# Mutating an antibody against a Vibrio phage-associated protein

The target is a phage-associated protein of the BcepMu gp16 family from Vibrio, or possibly one domain of it: MKKVTSPLSAEQFNALKSGFVKQGTSFSRWCLDHGLNRANTKSAILGSWNGPKACELRTEAVIASGIYNELI

The starting antibody Fv, numbered sequentially along each chain: VH: EVQLVQSGAEVKKPGSSVKVSCKASGYTFTSYYMNWVRQAPGQGLEWMGEIYPSVGQAFYAQKFQGRVTITADKSTSTAYMELSSLRSEDTAVYYCARRAGRMLSQNRLLYWGQGTTVTVSS VL: DIQMTQSPSSLSASVGDRVTITCRISENIGDRLAWYQQKPGKAPKLLIYAADKLEDGVPSRFSGSGSGTDFTLTISSLQPEDFATYYCQHYELFPRTFGQGTKLEIK

Backbone model:
Amino acid sequence: MKKVTSPLSAEQFNALKSGFVKQGTSFSRWCLDHGLNRANTKSAILGSWNGPKACELRTEAVIASGIYNELI
Amino acid sequence: EVQLVQSGAEVKKPGSSVKVSCKASGYTFTSYYMNWVRQAPGQGLEWMGEIYPSVGQAFYAQKFQGRVTITADKSTSTAYMELSSLRSEDTAVYYCARRAGRMLSQNRLLYWGQGTTVTVSS
Amino acid sequence: DIQMTQSPSSLSASVGDRVTITCRISENIGDRLAWYQQKPGKAPKLLIYAADKLEDGVPSRFSGSGSGTDFTLTISSLQPEDFATYYCQHYELFPRTFGQGTKLEIK
């Protein structure tokens, strides 16, 4: 498994959000269910925060949304 | 109560395939990665791969890449591991195991199936 | 590639002894290391996670320590039911690798 070390573009973040919607949930709901702060998680995904833990969180969100193979 | 119940023992010939099932209950099946670990007689534990059932995303150890397929059926809460081109070295007990939690920091294996013995012999 | 080595491969000890098993890992994994106990014919049982945290229901004679690359499992006073094989496993990186195991025999 490769970590997602590059921040997502706005277009890729929209694809991530759509991936959750296709599952019958949302990015906001996924964050809530996992005890995650939505704004902090978005920052990790878009790269405002890009340390090792941000890359881990970004990778987890990308996998959970179903877009991992498209990005890698 | 979390339970993982695996399919029964299999005896297979070299060159064939085996598909082991792991039926989960007592939790939200789609929310947790399911792992597969094997153990040859008298040998250590060997991680094979994992799947995130909600989207069907699977990851494999390099050793098994190309021979193993891990799948999940959300409607029956059942994970599957299929190993092809079987050899005598694939004789082992195969375990399914679930992560303790849903986050990467909770990636230790807390709940284990009872194991499925697969014997590969001519 | 992450290499994991347990030491010793096997040992014998008496009831009441203090036993120490080590796990060395070729890359820094922080504290994301687990210890498992496995008895013959049974699935592994999680004992320790996050290097030093005791899983619920595990006796307090088990403890873990270490961080980075060097980790230790300690049994402070060995009991007859502790006869088993012990495995370390890292979960920081991919793949999820197990150590080769340490077989503990009780004299």
């Amino acid at each position: 498994m490769k970590k997602v070390t590059s921040p997502l573009s706005a277009e890729q973040f929209n694809a991530l959000k759509s991936g959750f919607v296709k599952q019958g949930t949302s990015f906001s709901r996924w964050c809530l269910d996992h005890g995650l702060n939505r704004a902090n998680t978005k920052s990790a995904i878009l790269g405002s925060w890009n340390g090792p833990k941000a890359c881990e969180l970004r990778t987890e969100a990308v996998i959970a949304s179903g877009i991992y193979n498209e990005l890698i | 109560e979390v339970q993982l119940v695996q399919s029964g023992a299999e005896v297979k010939k070299p060159g064939s395939s085996v598909k082991v099932s792991c039926k989960a209950s007592g939790y939200t099946f789609t929310s947790y990665y399911m792992n597969w670990v094997r153990q040859a007689p008298g040998q250590g534990l060997e991680w094979m791969g994992e799947i995130y059932p909600s989207v069907g995303q699977a990851f494999y150890a390099q050793k098994f890449q190309g021979r193993v397929t891990i799948t999940a059926d959300k409607s029956t809460s059942t994970a599957y591991m299929e190993l092809s081109s079987l050899r005598s070295e694939d004789t082992a007990v195969y375990y399914c195991a679930r992560r303790a939690g849903r986050m990467l920091s909770q990636n230790r294996l807390l709940y284990w199936g009872q194991g499925t013995t697969v014997t590969v012999s001519s | 590639d992450i290499q994991m080595t347990q030491s010793p491969s096997s040992l014998s000890a008496s009831v009441g002894d203090r036993v120490t098993i080590t796990c060395r890992i070729s890359e820094n994994i922080g504290d994301r290391l687990a210890w498992y106990q496995q008895k013959p014919g049974k699935a592994p049982k999680l004992l320790i996670y996050a290097a030093d945290k005791l899983e619920d229901g595990v006796p307090s004679r088990f403890s873990g320590s270490g961080s980075g690359t060097d980790f230790t499992l300690t049994i402070s006073s060995l009991q007859p039911e502790d006869f088993a094989t012990y495995y370390c496993q890292h979960y920081e990186l991919f793949p999820r690798t197990f150590g080769q195991g340490t077989k503990l025999e009780i004299k």

Every structure and effect described here is a computed prediction, and none has been confirmed by experiment.

## Trial 1: Phenylalanine in place of heavy-chain Arg102

Problem. Arg102, in CDR-H3, lies against the target's His34 and hydrogen-bonds to the backbone of its Asp33. What is the predicted effect of phenylalanine here on binding?

Solution. Positive, and this variant becomes the parent, the design on which further mutations are made. The hydrogen bond goes, but the ring keeps the target's His34 and adds Trp30, Glu60 and Ala64. This patch probably suits a flat, nonpolar ring better than a flexible, charged chain.

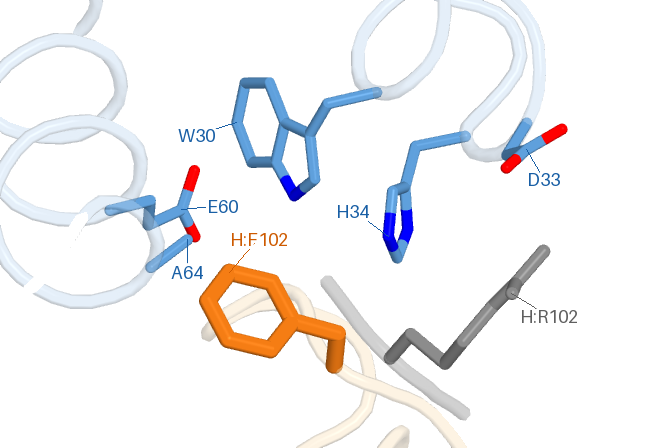
Phenylalanine (orange) in place of heavy-chain Arg102 (gray), with the target's Trp30, Asp33, His34, Glu60 and Ala64 in blue. Here and below, any dashes link polar atoms that lie close in one sampled model; the text counts only contacts that most of the models share.

## Trial 2: Asparagine in place of heavy-chain Ser105

Problem. Ser105, in CDR-H3, has no stable contact with the target. How does the asparagine variant stack up against the parent on predicted binding?

Solution. Roughly level, so serine stays. Asparagine finds no lasting partner either, which probably explains why the exchange matters so little.

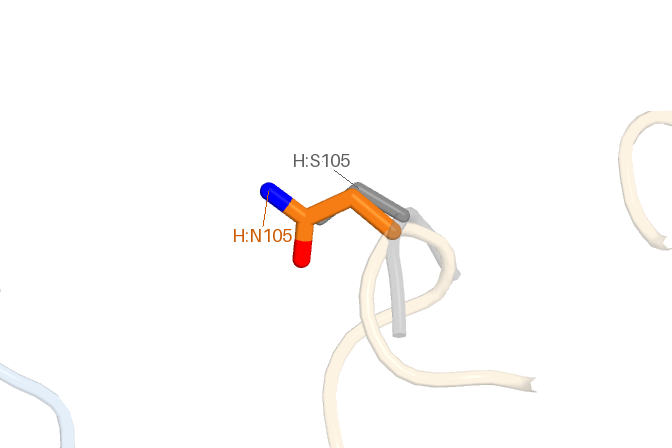
Asparagine in place of heavy-chain Ser105, with no target residue near enough to draw.

## Trial 3: Leucine in place of heavy-chain Met103

Problem. Met103, in CDR-H3, rests against the target's His34, Leu36 and Glu60. Does leucine here reduce the predicted affinity?

Solution. No, predicted affinity seems steady, and the parent is kept. Leucine touches only the target's Leu36, suggesting that methionine's other contacts add little.

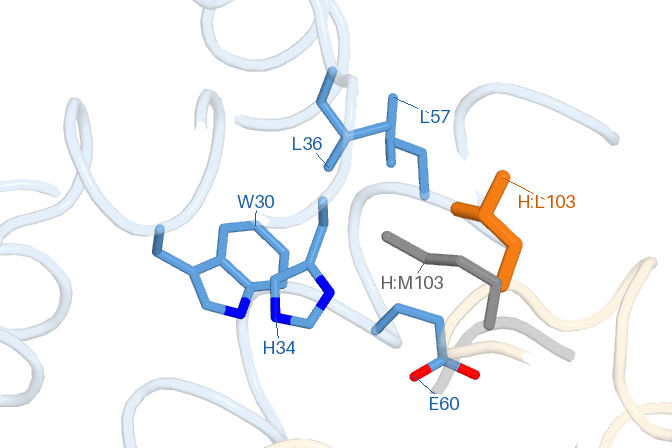
Leucine in place of heavy-chain Met103, with the target's Trp30, His34, Leu36, Leu57 and Glu60.

## Trial 4: Lysine in place of heavy-chain Gln57

Problem. Gln57, in CDR-H2, touches the target's Ile63 and Tyr68 and hydrogen-bonds to its Asn69. Should we expect the lysine variant to keep, gain or lose binding?

Solution. It is predicted to lose a great deal, so glutamine stays. Lysine keeps the target's Tyr68 and the bond to Asn69 but leaves Ile63. A longer, charged side chain may be costly beside this partly nonpolar surface.

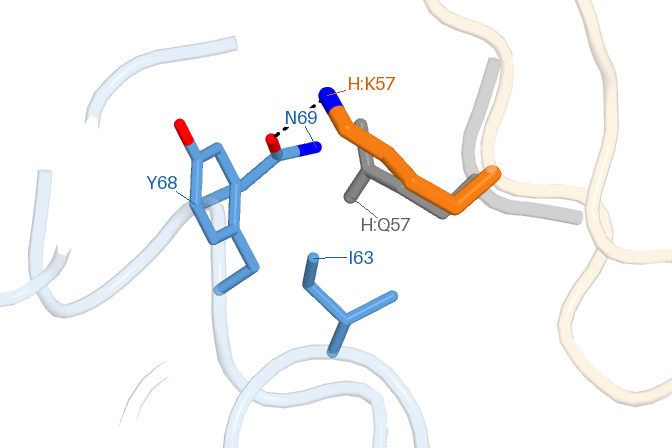
Lysine in place of heavy-chain Gln57, with the target's Ile63, Tyr68 and Asn69.

## Trial 5: Glutamate in place of heavy-chain Tyr52

Problem. Tyr52, in CDR-H2, sits against the target's Ala64. Would swapping the parent for the glutamate variant improve our candidate?

Solution. No, the prediction is a large setback, and tyrosine stays. The variant cannot be placed reliably on the target, so there are no new contacts to interpret. Plausibly, a carboxylate is a poor substitute for a ring covering a methyl group.

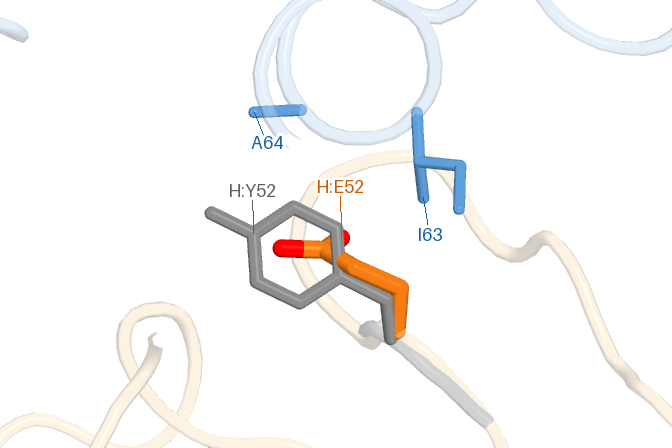
Glutamate in place of heavy-chain Tyr52, overlaid on the parent's pose, with the target's Ile63 and Ala64.

## Trial 6: Methionine in place of heavy-chain Phe59

Problem. Phe59, in CDR-H2, contacts the target's Met1, Ile63 and Tyr68. Should we consider the methionine variant a downgrade from the parent?

Solution. Yes, a large predicted downgrade, and it is dropped. Methionine reaches only the target's Met1, and heavy-chain Leu104 loses its backbone hydrogen bond to the target's Glu60. A new salt bridge from light-chain Glu92 to the target's Lys3 does not compensate. Spanning this hydrophobic patch seems to take the breadth of a ring.

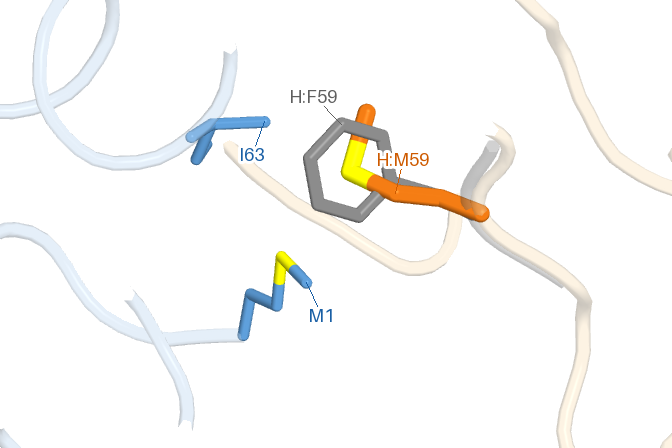
Methionine in place of heavy-chain Phe59, with the parent overlaid on the new pose beside the target's Met1 and Ile63.

## Trial 7: Phenylalanine in place of heavy-chain Tyr33

Problem. Tyr33, in CDR-H1, only grazes the target's Ile63. How is phenylalanine here predicted to affect binding?

Solution. Positively, and by a wide margin, so this becomes the parent, with heavy-chain Phe102 carried along. The new ring settles against the target's Ile63, which Phe102 now reaches too. Removing the hydroxyl probably spares a polar group a nonpolar setting and lets both rings close in.

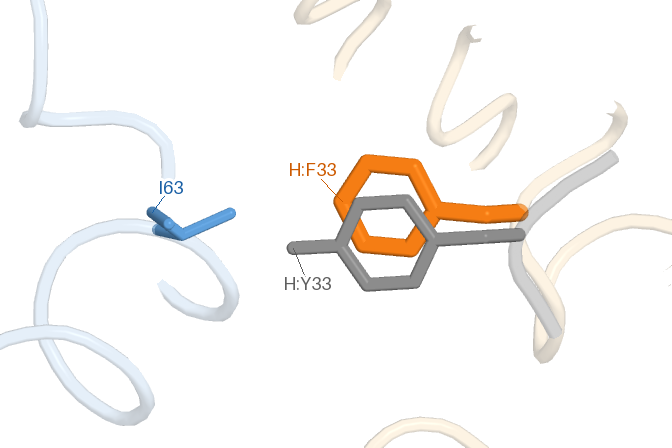
Phenylalanine in place of heavy-chain Tyr33, with the target's Ile63.

## Trial 8: Arginine in place of heavy-chain Gln57

Problem. In this parent, Gln57 touches the target's Tyr68 and hydrogen-bonds to its Asn69. How does the arginine variant compare on predicted binding?

Solution. Far behind, so the parent stands. Arginine keeps both interactions and also leans on the target's Asn69, but heavy-chain Phe33 comes away from the target's Ile63. As with lysine, extra length and positive charge seem to fit poorly, even with the hydrogen bond intact.

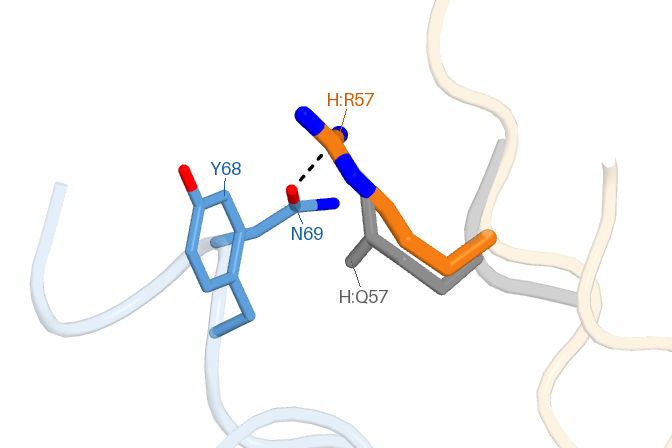
Arginine in place of heavy-chain Gln57, with the target's Tyr68 and Asn69.

## Trial 9: Histidine in place of heavy-chain Leu104

Problem. Leu104, in CDR-H3, lies along the target's Glu56 and Glu60, and its backbone hydrogen-bonds to the latter. Does histidine here lower the predicted affinity?

Solution. No, computed affinity holds about steady, and leucine stays. Histidine stops packing against the target's Glu60 but retains Glu56 and the backbone bond. That bond may matter more than the side chain does.

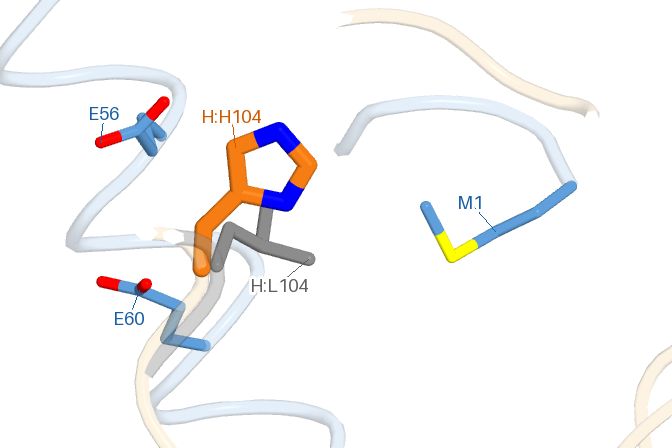
Histidine in place of heavy-chain Leu104, with the target's Met1, Glu56 and Glu60.

## Trial 10: Tyrosine in place of light-chain Arg32

Problem. Arg32, in CDR-L1, forms a salt bridge with the target's Glu56. Is the tyrosine variant expected to keep, gain or lose binding?

Solution. It is expected to lose binding, so arginine stays. Tyrosine hydrogen-bonds to the target's Glu56, probably a poor trade for a complementary charge. Elsewhere, heavy-chain Leu104 loses its packing against the target's Glu60, while light-chain Glu92 gains a salt bridge to the target's Lys3.

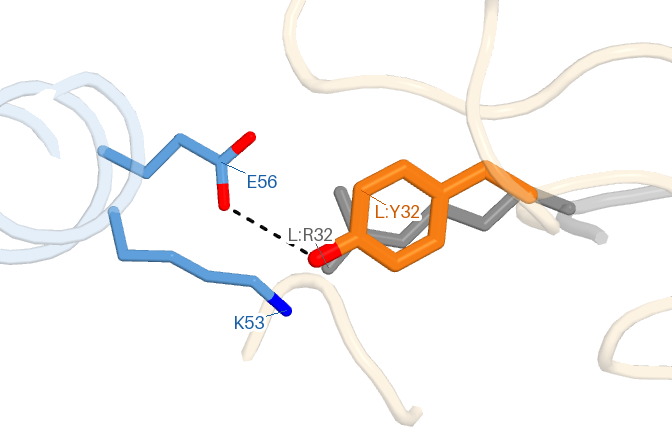
Tyrosine in place of light-chain Arg32, with the target's Lys53 and Glu56.

## Trial 11: Methionine in place of heavy-chain Phe102

Problem. Phe102 sits among the target's Trp30, His34, Glu60, Ile63 and Ala64. Would trading the parent for the methionine variant be an improvement?

Solution. No, it is a large predicted setback and is not adopted. Methionine holds only the target's His34 and Ala64. Hydrophobicity alone appears insufficient without the ring's broad, rigid face.

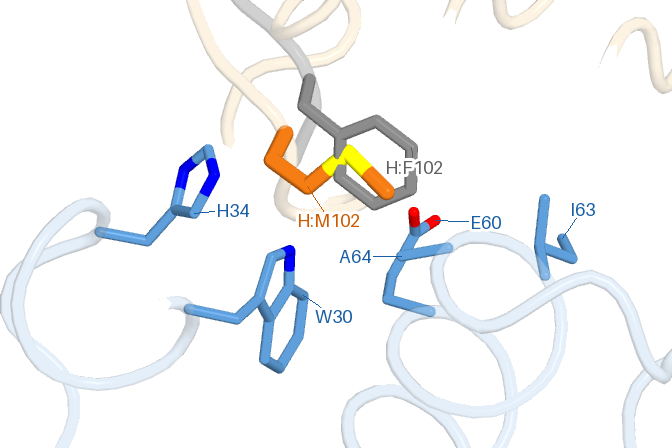
Methionine in place of heavy-chain Phe102, with the target's Trp30, His34, Glu60, Ile63 and Ala64.

## Trial 12: Glycine in place of heavy-chain Phe102

Problem. The same ring links the target's Trp30 and His34 with its Glu60, Ile63 and Ala64. Should the glycine variant count as a downgrade from the parent?

Solution. Yes, the predicted downgrade is large, and phenylalanine stays. Glycine merely brushes the target's His34 and Glu60. With no side chain, it probably leaves the site empty and may also loosen the loop.

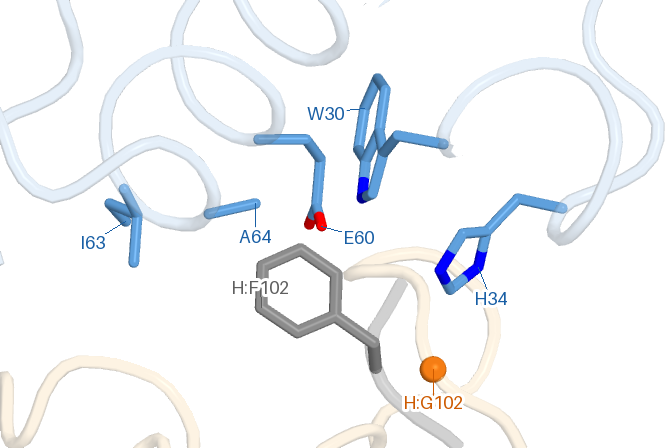
Glycine in place of heavy-chain Phe102, with the target's Trp30, His34, Glu60, Ile63 and Ala64.

## Trial 13: Leucine in place of heavy-chain Val55

Problem. Val55, in CDR-H2, touches the target's Gln23 and Gly66. What is the modelled effect of leucine here on binding?

Solution. Negative, and strongly so, which leaves valine in place. Leucine keeps both contacts, but heavy-chain Phe33 and Tyr52 lose the target's Ile63 and Ala64, respectively. The longer side chain probably acts as a wedge, holding these rings off the surface.

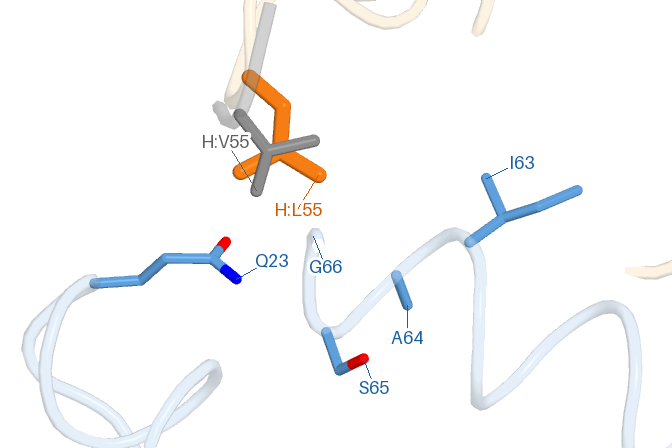
Leucine in place of heavy-chain Val55, with the target's Gln23, Ile63, Ala64, Ser65 and Gly66.

## Trial 14: Tyrosine in place of light-chain Phe94

Problem. Phe94, in CDR-L3, rests on the target's Met1. Where does the tyrosine variant stand against the parent on predicted binding?

Solution. Roughly level, and the parent is unchanged. The ring still meets the target's Met1, and the added hydroxyl seems neither to help nor to interfere.

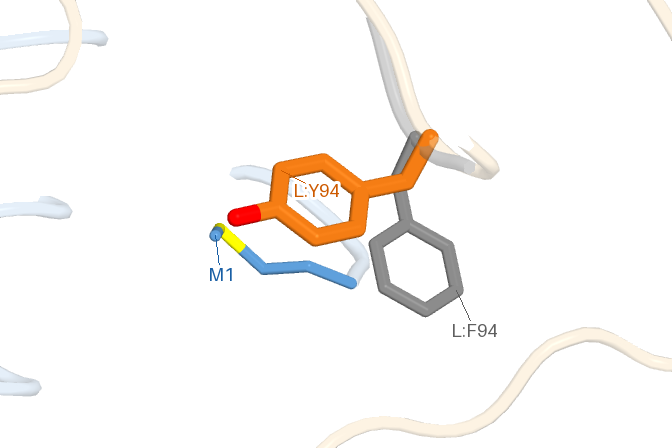
Tyrosine in place of light-chain Phe94, with the target's Met1.

## Trial 15: Phenylalanine in place of heavy-chain Leu104

Problem. Leu104 contacts the target's Glu56 and Glu60, bonding to the latter through its own backbone. Does phenylalanine here reduce the computed affinity?

Solution. No, predicted affinity seems steady, so leucine is kept. The ring preserves those interactions and adds the target's Met1, Thr59 and Ile63. The contacts do not explain why this brings no gain, though leucine, histidine and phenylalanine all share the backbone bond and fare alike.

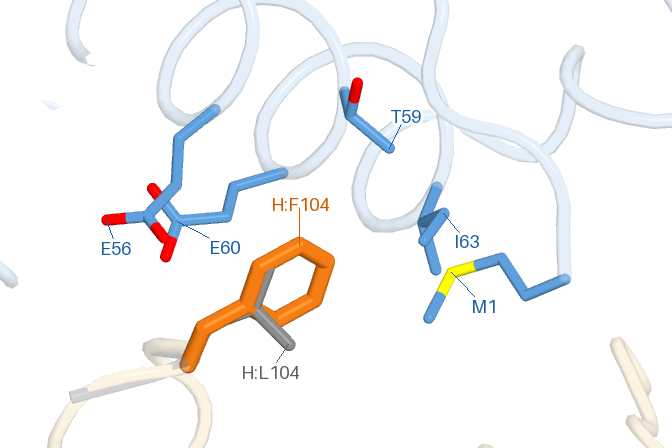
Phenylalanine in place of heavy-chain Leu104, with the target's Met1, Glu56, Thr59, Glu60 and Ile63.

## Trial 16: Tyrosine in place of heavy-chain Gln57

Problem. Gln57 lies against the target's Tyr68 and hydrogen-bonds to its Asn69. Do we expect the tyrosine variant to keep, gain or lose binding?

Solution. It is predicted to lose binding and is set aside. Tyrosine touches the target's Ile63, Gly66, Tyr68 and Asn69, trading the Asn69 hydrogen bond for bonds to the backbone of Gly66 and Tyr68. Meanwhile, heavy-chain Phe33 loses the target's Ile63, and light-chain Arg32 comes near the like charge of the target's Lys53. All three replacements are longer than glutamine, which suggests that room here is limited.

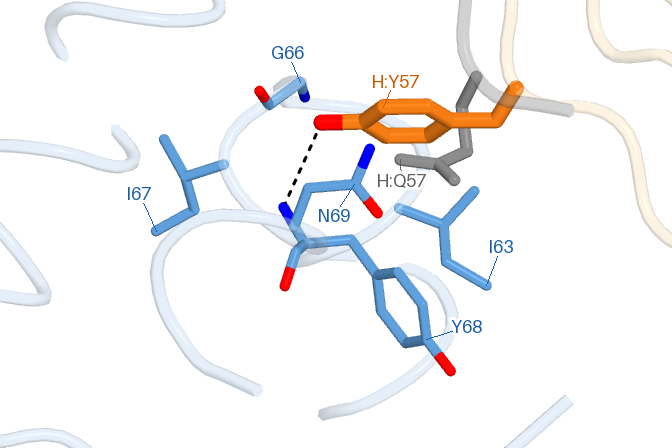
Tyrosine in place of heavy-chain Gln57, with the target's Ile63, Gly66, Ile67, Tyr68 and Asn69.

## Trial 17: Tryptophan in place of heavy-chain Met103

Problem. Met103 contacts the target's His34, Leu36 and Glu60. Would swapping the parent for the tryptophan variant improve our candidate?

Solution. No, it is a predicted setback, and methionine stays. Tryptophan keeps those contacts and adds the target's Trp30, but heavy-chain Phe102 loses the target's Trp30 and His34, and heavy-chain Tyr52 loses its contact with the target's Ala64. The bulky indole appears to crowd out better-placed rings.

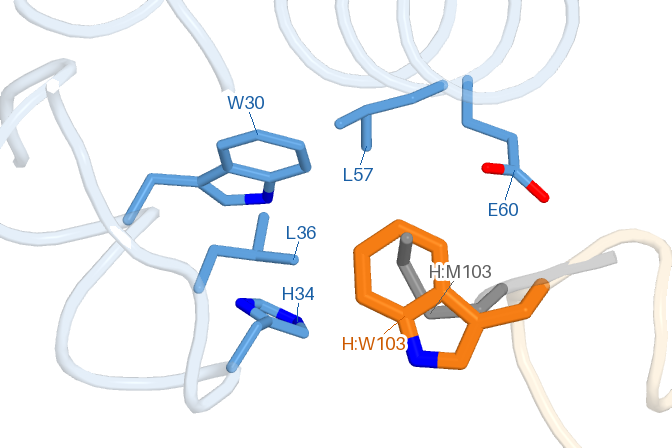
Tryptophan in place of heavy-chain Met103, with the target's Trp30, His34, Leu36, Leu57 and Glu60.

## The resulting design

The best design has phenylalanine in place of both heavy-chain Tyr33 and Arg102. It is predicted to bind far better than the starting antibody, and its interface is modelled with confidence.

Its sequence: VH: EVQLVQSGAEVKKPGSSVKVSCKASGYTFTSYFMNWVRQAPGQGLEWMGEIYPSVGQAFYAQKFQGRVTITADKSTSTAYMELSSLRSEDTAVYYCARRAGFMLSQNRLLYWGQGTTVTVSS VL: DIQMTQSPSSLSASVGDRVTITCRISENIGDRLAWYQQKPGKAPKLLIYAADKLEDGVPSRFSGSGSGTDFTLTISSLQPEDFATYYCQHYELFPRTFGQGTKLEIK

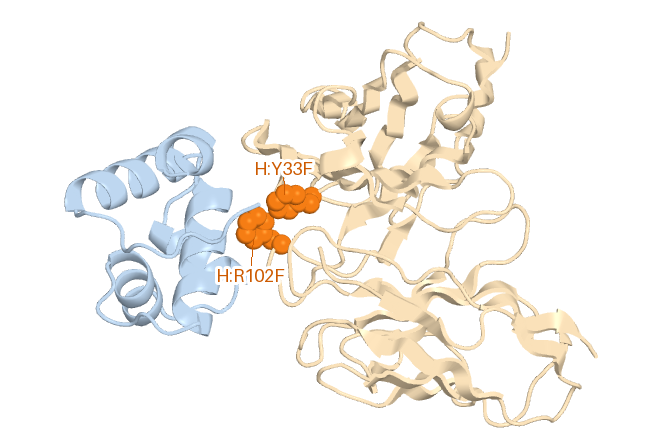
The whole final complex, with the target in pale blue, the antibody in pale orange and heavy-chain Phe33 and Phe102 as orange spheres.

## What this target wants from a binder

The predictions favor aromatic rings gathered around the target's helical Ile63 and Ala64. Heavy-chain Phe102 reaches from there to the target's Trp30, His34 and Glu60, and does better than arginine, methionine or glycine. Heavy-chain Phe33, free of a hydroxyl, joins Phe59 on the target's Ile63, while heavy-chain Tyr52 covers the neighboring alanine.

Around this core, the predictions favor a compact valine at heavy-chain 55, a neutral glutamine at heavy-chain 57 bonding to the target's Asn69, and a positive light-chain Arg32 facing the target's Glu56. Heavy-chain Ser54 hydrogen-bonds to the target's Gln23, although no trial tests its importance. There is more freedom at heavy-chain 104, whose backbone bonds to the target's Glu60, and conservative mutations are tolerated at heavy-chain 103 and 105 and light-chain 94.

The predictions disfavor glutamate at heavy-chain 52, long positive side chains at 57, loss of the rings at 59 and 102, and extra bulk at 55, 57 or 103 of the same chain. A larger side chain can gain contacts of its own and still weaken predicted binding, probably by displacing the central rings.